The surface this binder covers is made mostly of loops, with neighbouring stretches of helix, and mixes hydrophobic, small polar and charged side chains. It belongs to a DUF3016 domain-containing protein from Undibacterium.

The target sequence is: MKQVLFSLITACVFVGSACAGEAKVSWQELEKFTDIRAANESQQGFQTRIVKEFDLIFADLAKSLPDGYQLEVNVTDLDLAGEVNAANRALRIVKPVSWPRMRFTYTLKNAGNEVLASGKESLKDMGFMSGSRTPSGISSFPYEEKMLHDWFVRQQRAKIFPK

The starting design, a 65-residue minibinder, is: ENYIVVPRYLDDEDSDPEEVMREVVAEVERLFGDEDEPTDVQIRLIVLDEDGRVVEELRQYLRFN

Computed backbone of the complex, before any changes:
Amino acid sequence: MKQVLFSLITACVFVGSACAGEAKVSWQELEKFTDIRAANESQQGFQTRIVKEFDLIFADLAKSLPDGYQLEVNVTDLDLAGEVNAANRALRIVKPVSWPRMRFTYTLKNAGNEVLASGKESLKDMGFMSGSRTPSGISSFPYEEKMLHDWFVRQQRAKIFPK
Amino acid sequence: ENYIVVPRYLDDEDSDPEEVMREVVAEVERLFGDEDEPTDVQIRLIVLDEDGRVVEELRQYLRFN
């Protein structure tokens, strides 16, 4: 019984570890973005971290897509939640009036490379501080991560993206 | 409510999280001490590993007016 059950579990693990959807993210010129100003870190290092962490956010969202699906994203603008104090650049301060915004285009392709959906998004989360849910990610961009997660869920609820 | 996220890396030689928090609190008091409106500020100081993952966190809550 144990060995048969273990063998079946191993077979299910192989099936369960099949690929999920993937994301491919490209970025327009970062210096033209509305607000990706670094606070207490170098601007170049901050921009590298932004690209790395947002690429991971999109990749994580795409994991809920069926195997072989690809979400292609081209980020055209980012206005991070909060603002860096012009007189003292040690802090980025997040206030209710400094909501995050992001602009991007996307294309969703199935495993056969057929375009299922595409669009141009201009997201903003003016109510970003009224939610009670702590973001589940371990990213340093929790407000933007929540905004993107909510957008992705809306595409699934609208049947634009598969669930 | 106002949130401040202060990232620090593990191998940053001036990254004593408690000392950084005290410095951030002092700066927040300078920035919000003269606010005309009731203001709440939550400070989240995060320590990051080289992959950008949070491995330690300190929080402080401040209230002005």

All structures and effects on binding described here are computed, not measured in a laboratory. Substitutions are always in the binder, and each mutant is built on the current lead and compared with it.

What do Y9M in strand 2, L31E and F32S in the helix, and E35K in a loop do? The starting design has no reliable placement on the target, so the old residues have no known partners. The mutant ranks about the same and is equally unsettled, so the start remains the lead.

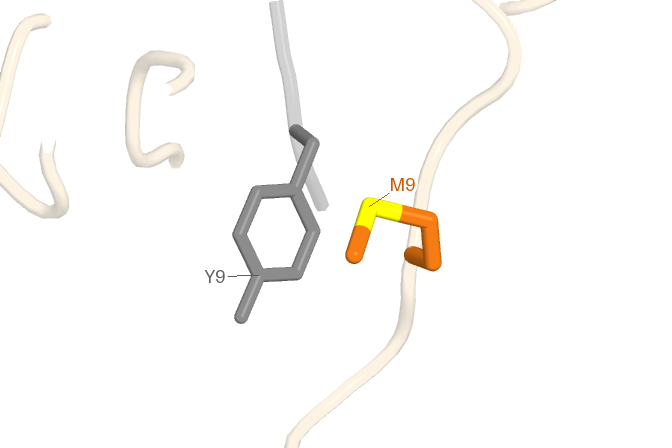
Y9M, with the old binder laid onto the new pose and no target residue near enough to draw; close-ups show old side chains in gray, new ones in orange and target residues in blue. Only one of the repeated predictions is pictured each time, with dashes for its possible hydrogen bonds; the description keeps to bonds found in a majority of the models.

How does Q42E, in strand 3, fare? Q42 has no dependable contacts. Predicted affinity is about level, and the substitution is not kept. Even so, E42 lies against target R133 and hydrogen-bonds to the backbone of target T134.

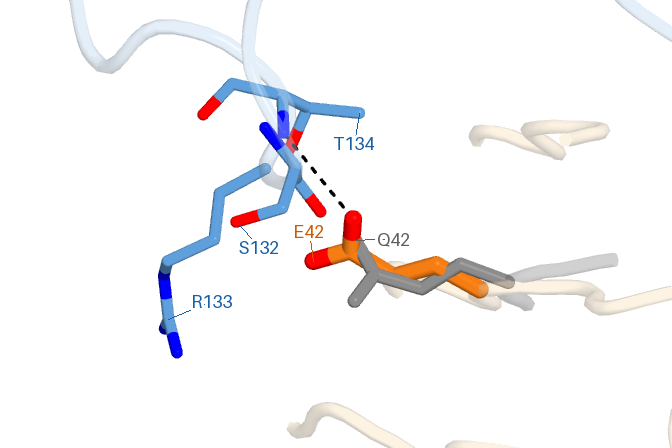
Q42E beside target S132, R133 and T134.

What about N2I in strand 1, with L31M and E35Q? Again, the old residues have no known partners. The ranking hardly moves, the binder's position stays uncertain, and the lead is unchanged.

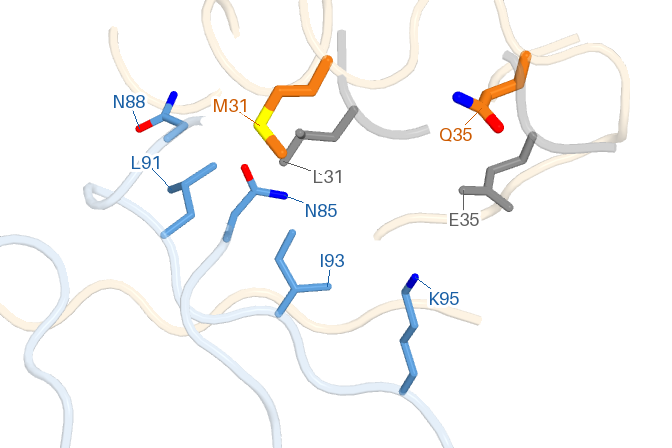
L31M and E35Q with target N85, N88, L91, I93 and K95.

What happens with Y3R, in strand 1? Y3 has no assignable contacts. Predicted affinity rises sharply, and this mutant becomes the lead. The binder now has a credible pose, although R3 only grazes target V94, K95, P96 and M129. Such light contacts do not explain so large a gain.

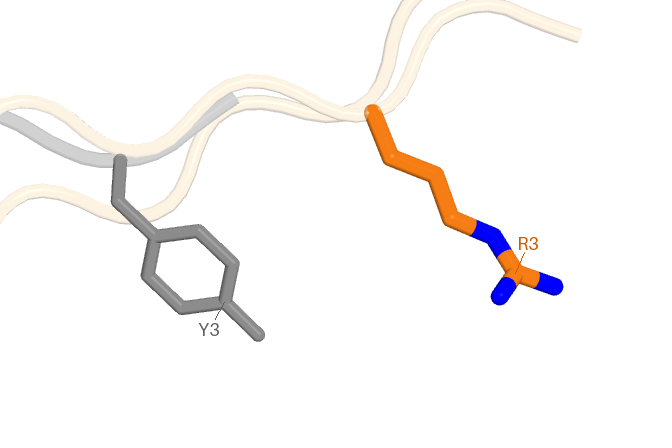
Y3R, with the old binder laid onto the new pose and no target residue near enough to draw.

How do R3I, R8H, F32K and E56D fare together? R3 makes those glancing contacts, loop residue R8 rests on target N40, F32 on target I93, and E56 in strand 4 has no steady partner. The set is predicted to be very damaging and is dropped. The pose becomes uncertain again, perhaps through losing the arginine or putting a charge beside a hydrophobic residue.

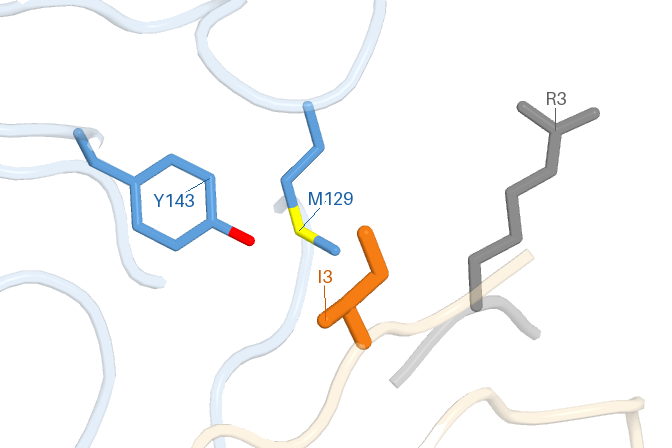
R3I near target M129 and Y143, with the mutant laid onto the earlier pose.

What follows from R8P, V28A, E29R and V54A? R8 meets target N40, loop residue V54 covers target I138, S139 and S140, and the helix residues V28 and E29 have no stable contacts. The mutant ranks far worse and is discarded. The binder sits differently, with P8 lacking a partner and A54 merely brushing target P96 and M129. Shrinking the valine may remove an anchor.

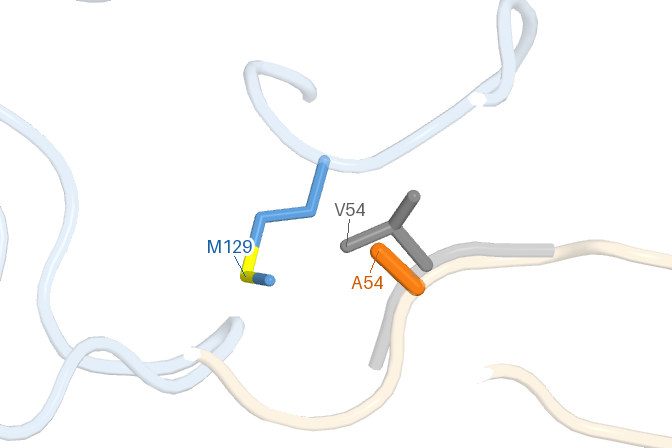
V54A near target M129, with the old binder laid onto the new pose.

Where do V5A, P7N and D51E lead? V5 in strand 1 pairs its backbone with target V94, loop residue P7 leans on target R92 and V94, and the backbone of loop residue D51 bonds to target K52. Predicted affinity falls, so the lead stands. Both backbone bonds survive and N7 adds one to target R92, while binder Y9 loses its packing on target S140. The cause is unclear.

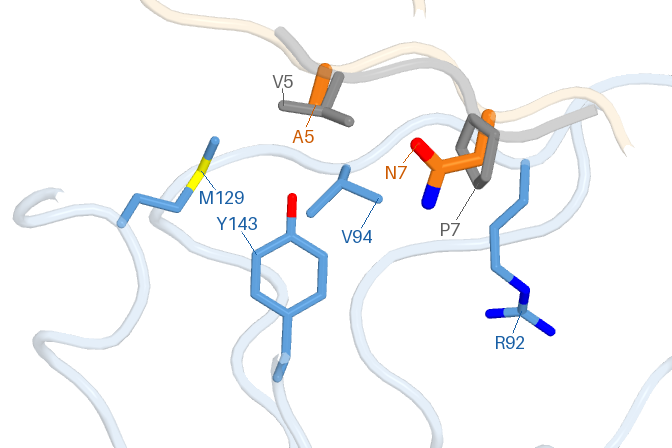
V5A and P7N with target R92, V94, M129 and Y143.

What does Y9H do alone? Y9 lies against target E41, R49 and S140 and hydrogen-bonds to target N40 and S140. Predicted affinity is much lower, and tyrosine stays. No reliable pose remains, suggesting that this lead depends on the larger ring or its hydroxyl.

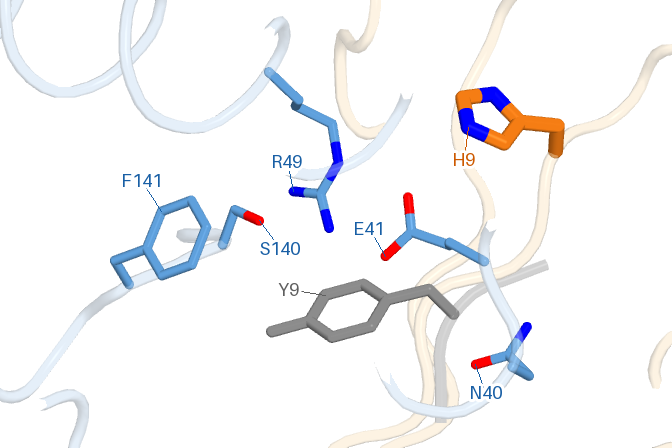
Y9H with target N40, E41, R49, S140 and F141, with the mutant laid onto the earlier pose.

What if P7N, L31V and Q42E are combined? P7 rests on target R92 and V94, L31 skims target L91 and I93, and Q42 has no steady partner. The combination is predicted to be advantageous and takes the lead. N7, with the backbone NH that proline lacks, pairs with target R92. E42 hydrogen-bonds to both the side chain and backbone of target T134, while V31 makes no lasting contact. The added bonds plausibly help, though the credit cannot be divided.

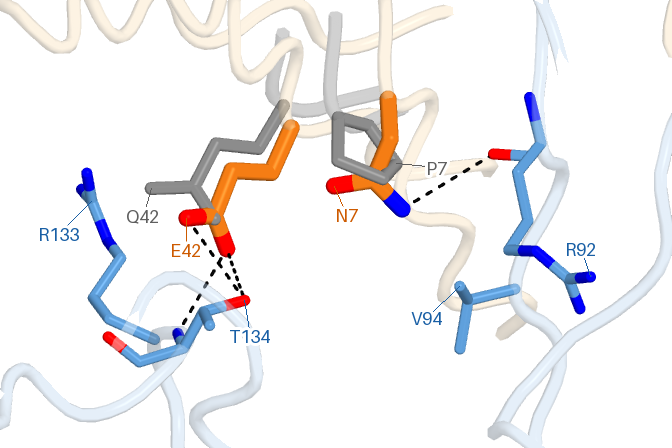
P7N and Q42E with target R92, V94, R133 and T134.

How does R8P fare by itself? R8 now lies on target A90 and L91. The mutant ranks much worse and is set aside. P8 finds no partner, the pose shifts, and binder N7 loses its bonds to target R92. Proline's rigid backbone may not suit this particular pairing.

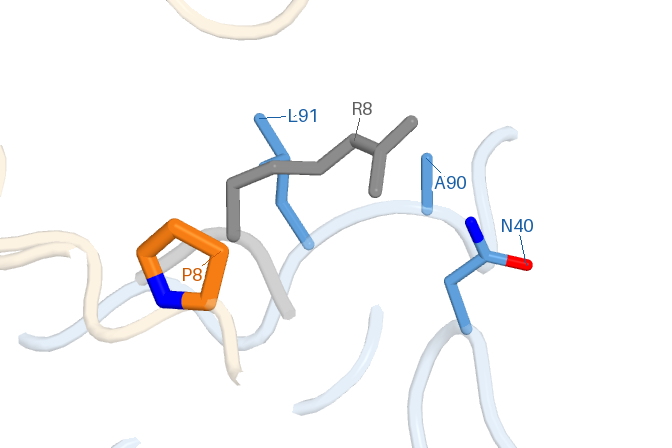
R8P with target N40, A90 and L91.

What comes of D11P, E27Q, R59V and Y61V? D11 in strand 2 grazes target N40 and E41, and helix residue E27 bonds to target N88. In strand 4, R59 bonds to the backbone of target T134 and P135, and Y61 to target R133. Predicted affinity falls steeply, and none is kept. Q27 retains its bond and P11 still grazes target N40, but both valines lose contact, probably being too short and unable to offer side-chain hydrogen bonds.

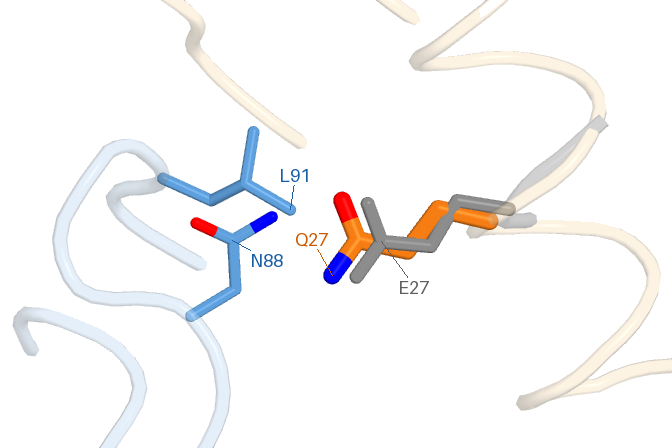
E27Q with target N88 and L91.

How do I4V, V5A, Y9H and D51E behave together? I4 in strand 1 touches target K95, V5 pairs with and rests on target V94, Y9 meets target A39 and N40, and D51 has no firm contact. Predicted affinity is higher, and all are carried forward. V4 and A5 keep their partners, E51 brushes target K52 and L56, H9 hydrogen-bonds to target R49, and binder N7 gains a bond to target Y143. Histidine was damaging alone in an earlier lead, so its effect apparently depends on its surroundings.

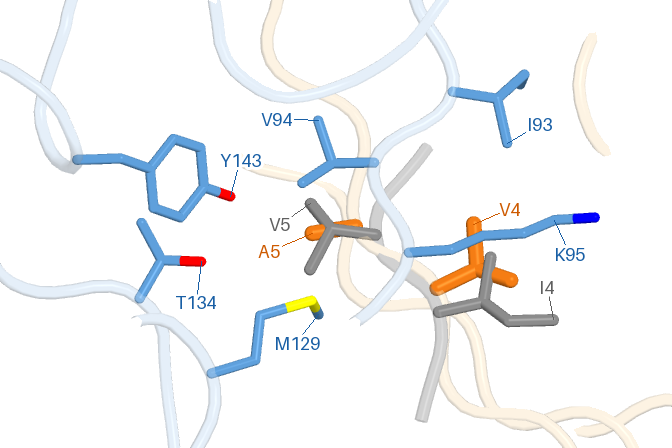
V5A and I4V with target I93, V94, K95, M129, T134 and Y143.

What about R8P with D40R and R44L, the latter two in strand 3? R8 now touches target N40, D40 has no steady partner, and R44 lies on target T134 and P142. The mutant ranks better and becomes the lead. P8 again makes no stable contact, R40 skims target S132, and L44 stays on target T134. Binder V6 gains packing on target I93, and binder E57 on target S136. Proline may be acceptable because binder N7 already leans toward target Y143 in this lead.

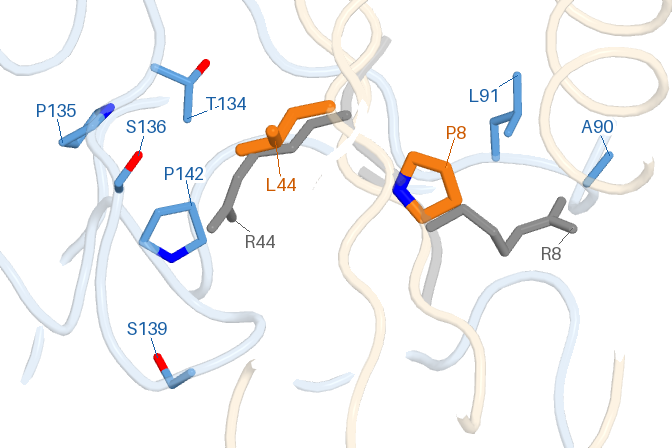
R44L and R8P with target A90, L91, T134, P135, S136, S139 and P142.

What do V4M, H9S, R40H and V54W bring? V4 touches target K95, H9 bonds to target R49, R40 grazes target S132, and V54 pairs with the backbone of target I138 and packs there and on S139. Predicted affinity drops heavily, leaving the lead in place. The model can no longer place the binder reliably. Tryptophan may crowd the target loop, or serine may fall short of target R49.

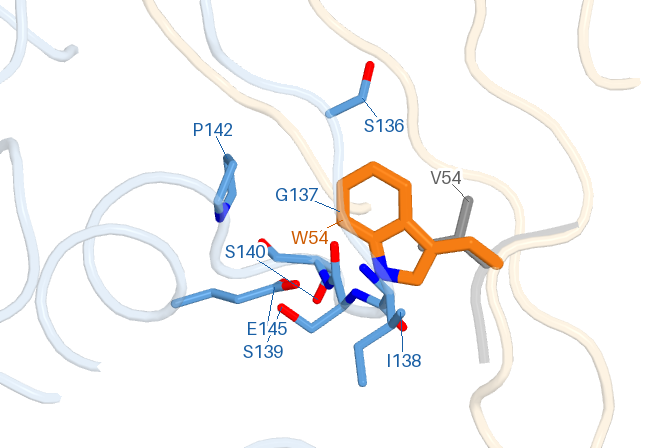
V54W with target S136 to S140, P142 and E145, with the mutant laid onto the earlier pose.

How does the loop substitution G52H fare? Binder G52 lightly touches target K52, E53, L56 and I138. It is predicted to be tolerated, without a gain, and is not adopted. H52 settles against target R49, K52 and E53, but binder E50 loses its bond to target K52 and binder R53 leaves target L56. These changes may cancel.

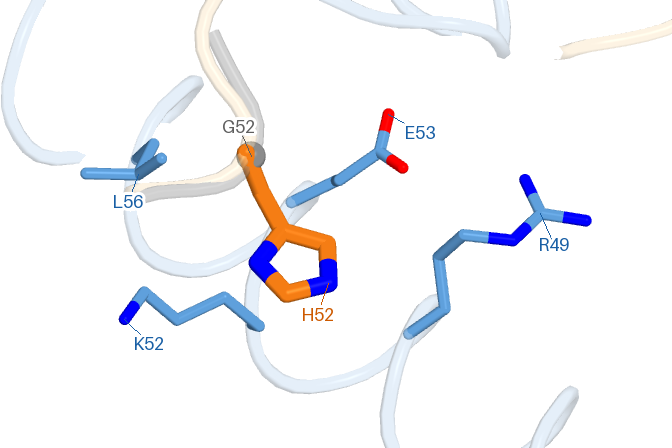
G52H with target R49, K52, E53 and L56.

What results from N7I, E27M and E51W? N7 bonds to target Y143, E27 rests on target A90 and L91, and E51 skims target K52 and L56. Predicted affinity is essentially unchanged, as is the lead. I7 packs on target P142 and Y143, while M27 and W51 keep the old partners. Hydrophobic packing may make up for the lost hydrogen bond.

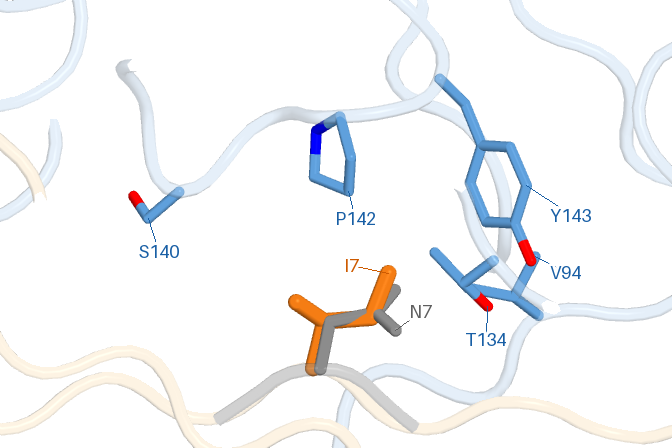
N7I with target V94, T134, S140, P142 and Y143.

What is the effect of A5V, E27K and E50A? A5 pairs with target V94, E27 covers target A90 and L91, and loop residue E50 bonds through its backbone to target K52. The set is predicted to be strongly damaging and is dropped. V5 keeps its pairing and reaches target M129, K27 holds only target A90, and A50 just grazes target K52. Binder V6 and N7 lose target I93 and Y143. Removing two acids may also be unfavorable near this lysine- and arginine-rich surface.

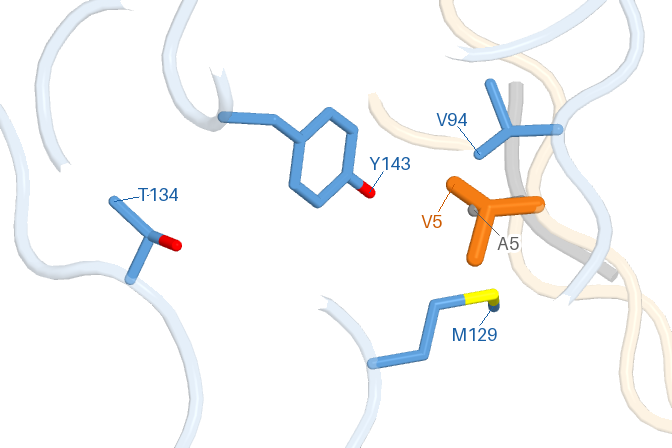
A5V with target V94, M129, T134 and Y143.

How do R3I, E42Y and E57Y fare? R3 now bonds to the backbone of target M129 and G131, E42 to target T134, and E57 in strand 4 to target S136. The mutant ranks worse and is not retained. I3 makes only glancing contacts, Y42 has no steady partner, and Y57 bonds to the backbone of target G137 instead. Weakening the polar network along this loop is the likely cost.

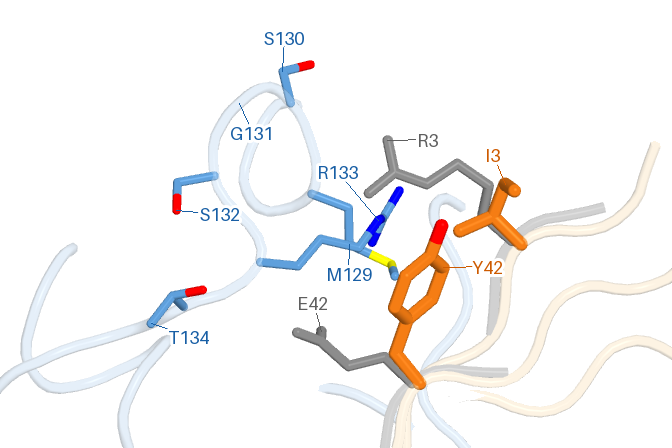
R3I and E42Y with target M129 through T134.

The best design overall is the lead made by R8P, D40R and R44L, which also carries Y3R, I4V, V5A, P7N, Y9H, L31V, Q42E and D51E. It has a confidently modelled interface and much higher predicted affinity than the start.

Its sequence is: ENRVAVNPHLDDEDSDPEEVMREVVAEVERVFGDEDEPTRVEILLIVLDEEGRVVEELRQYLRFN

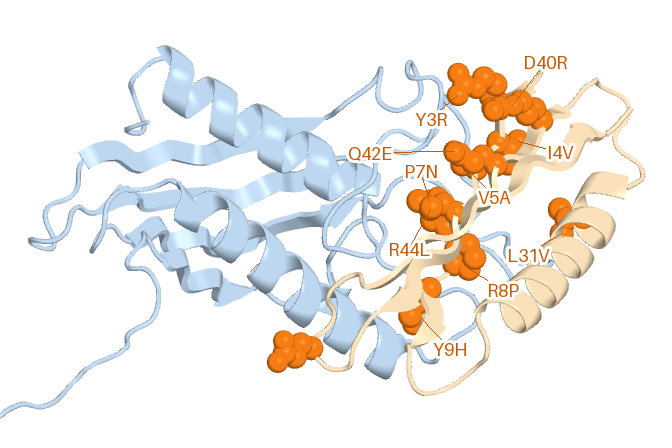
The final complex, with the target pale blue, the binder pale orange and side chains that differ from the start as orange spheres.

The predictions favor a binder that pairs backbones with the target's loops, A5 with target V94 and V54 with target I138, using compact side chains at both. They favor polar partners for the target loop from M129 to S136: arginine at binder position 3, which has the clearest individual support, along with E42, E57 and R59. Hydrophobic binder residues supply the packing, with V6 and F32 on target I93, and I46 and L48 on target S140. Binder H9 holds target R49, while position 7 appears to accept asparagine or isoleucine against target Y143.

Judging from grouped substitutions, the changes to avoid are isoleucine at binder position 3, much smaller or larger residues at 54, valines at 59 and 61, and lysine at 27 or 32. Proline at 8 and histidine at 9 are each predicted to be damaging alone in an earlier lead yet belong to the best design, so both need judging in the context of the whole interface.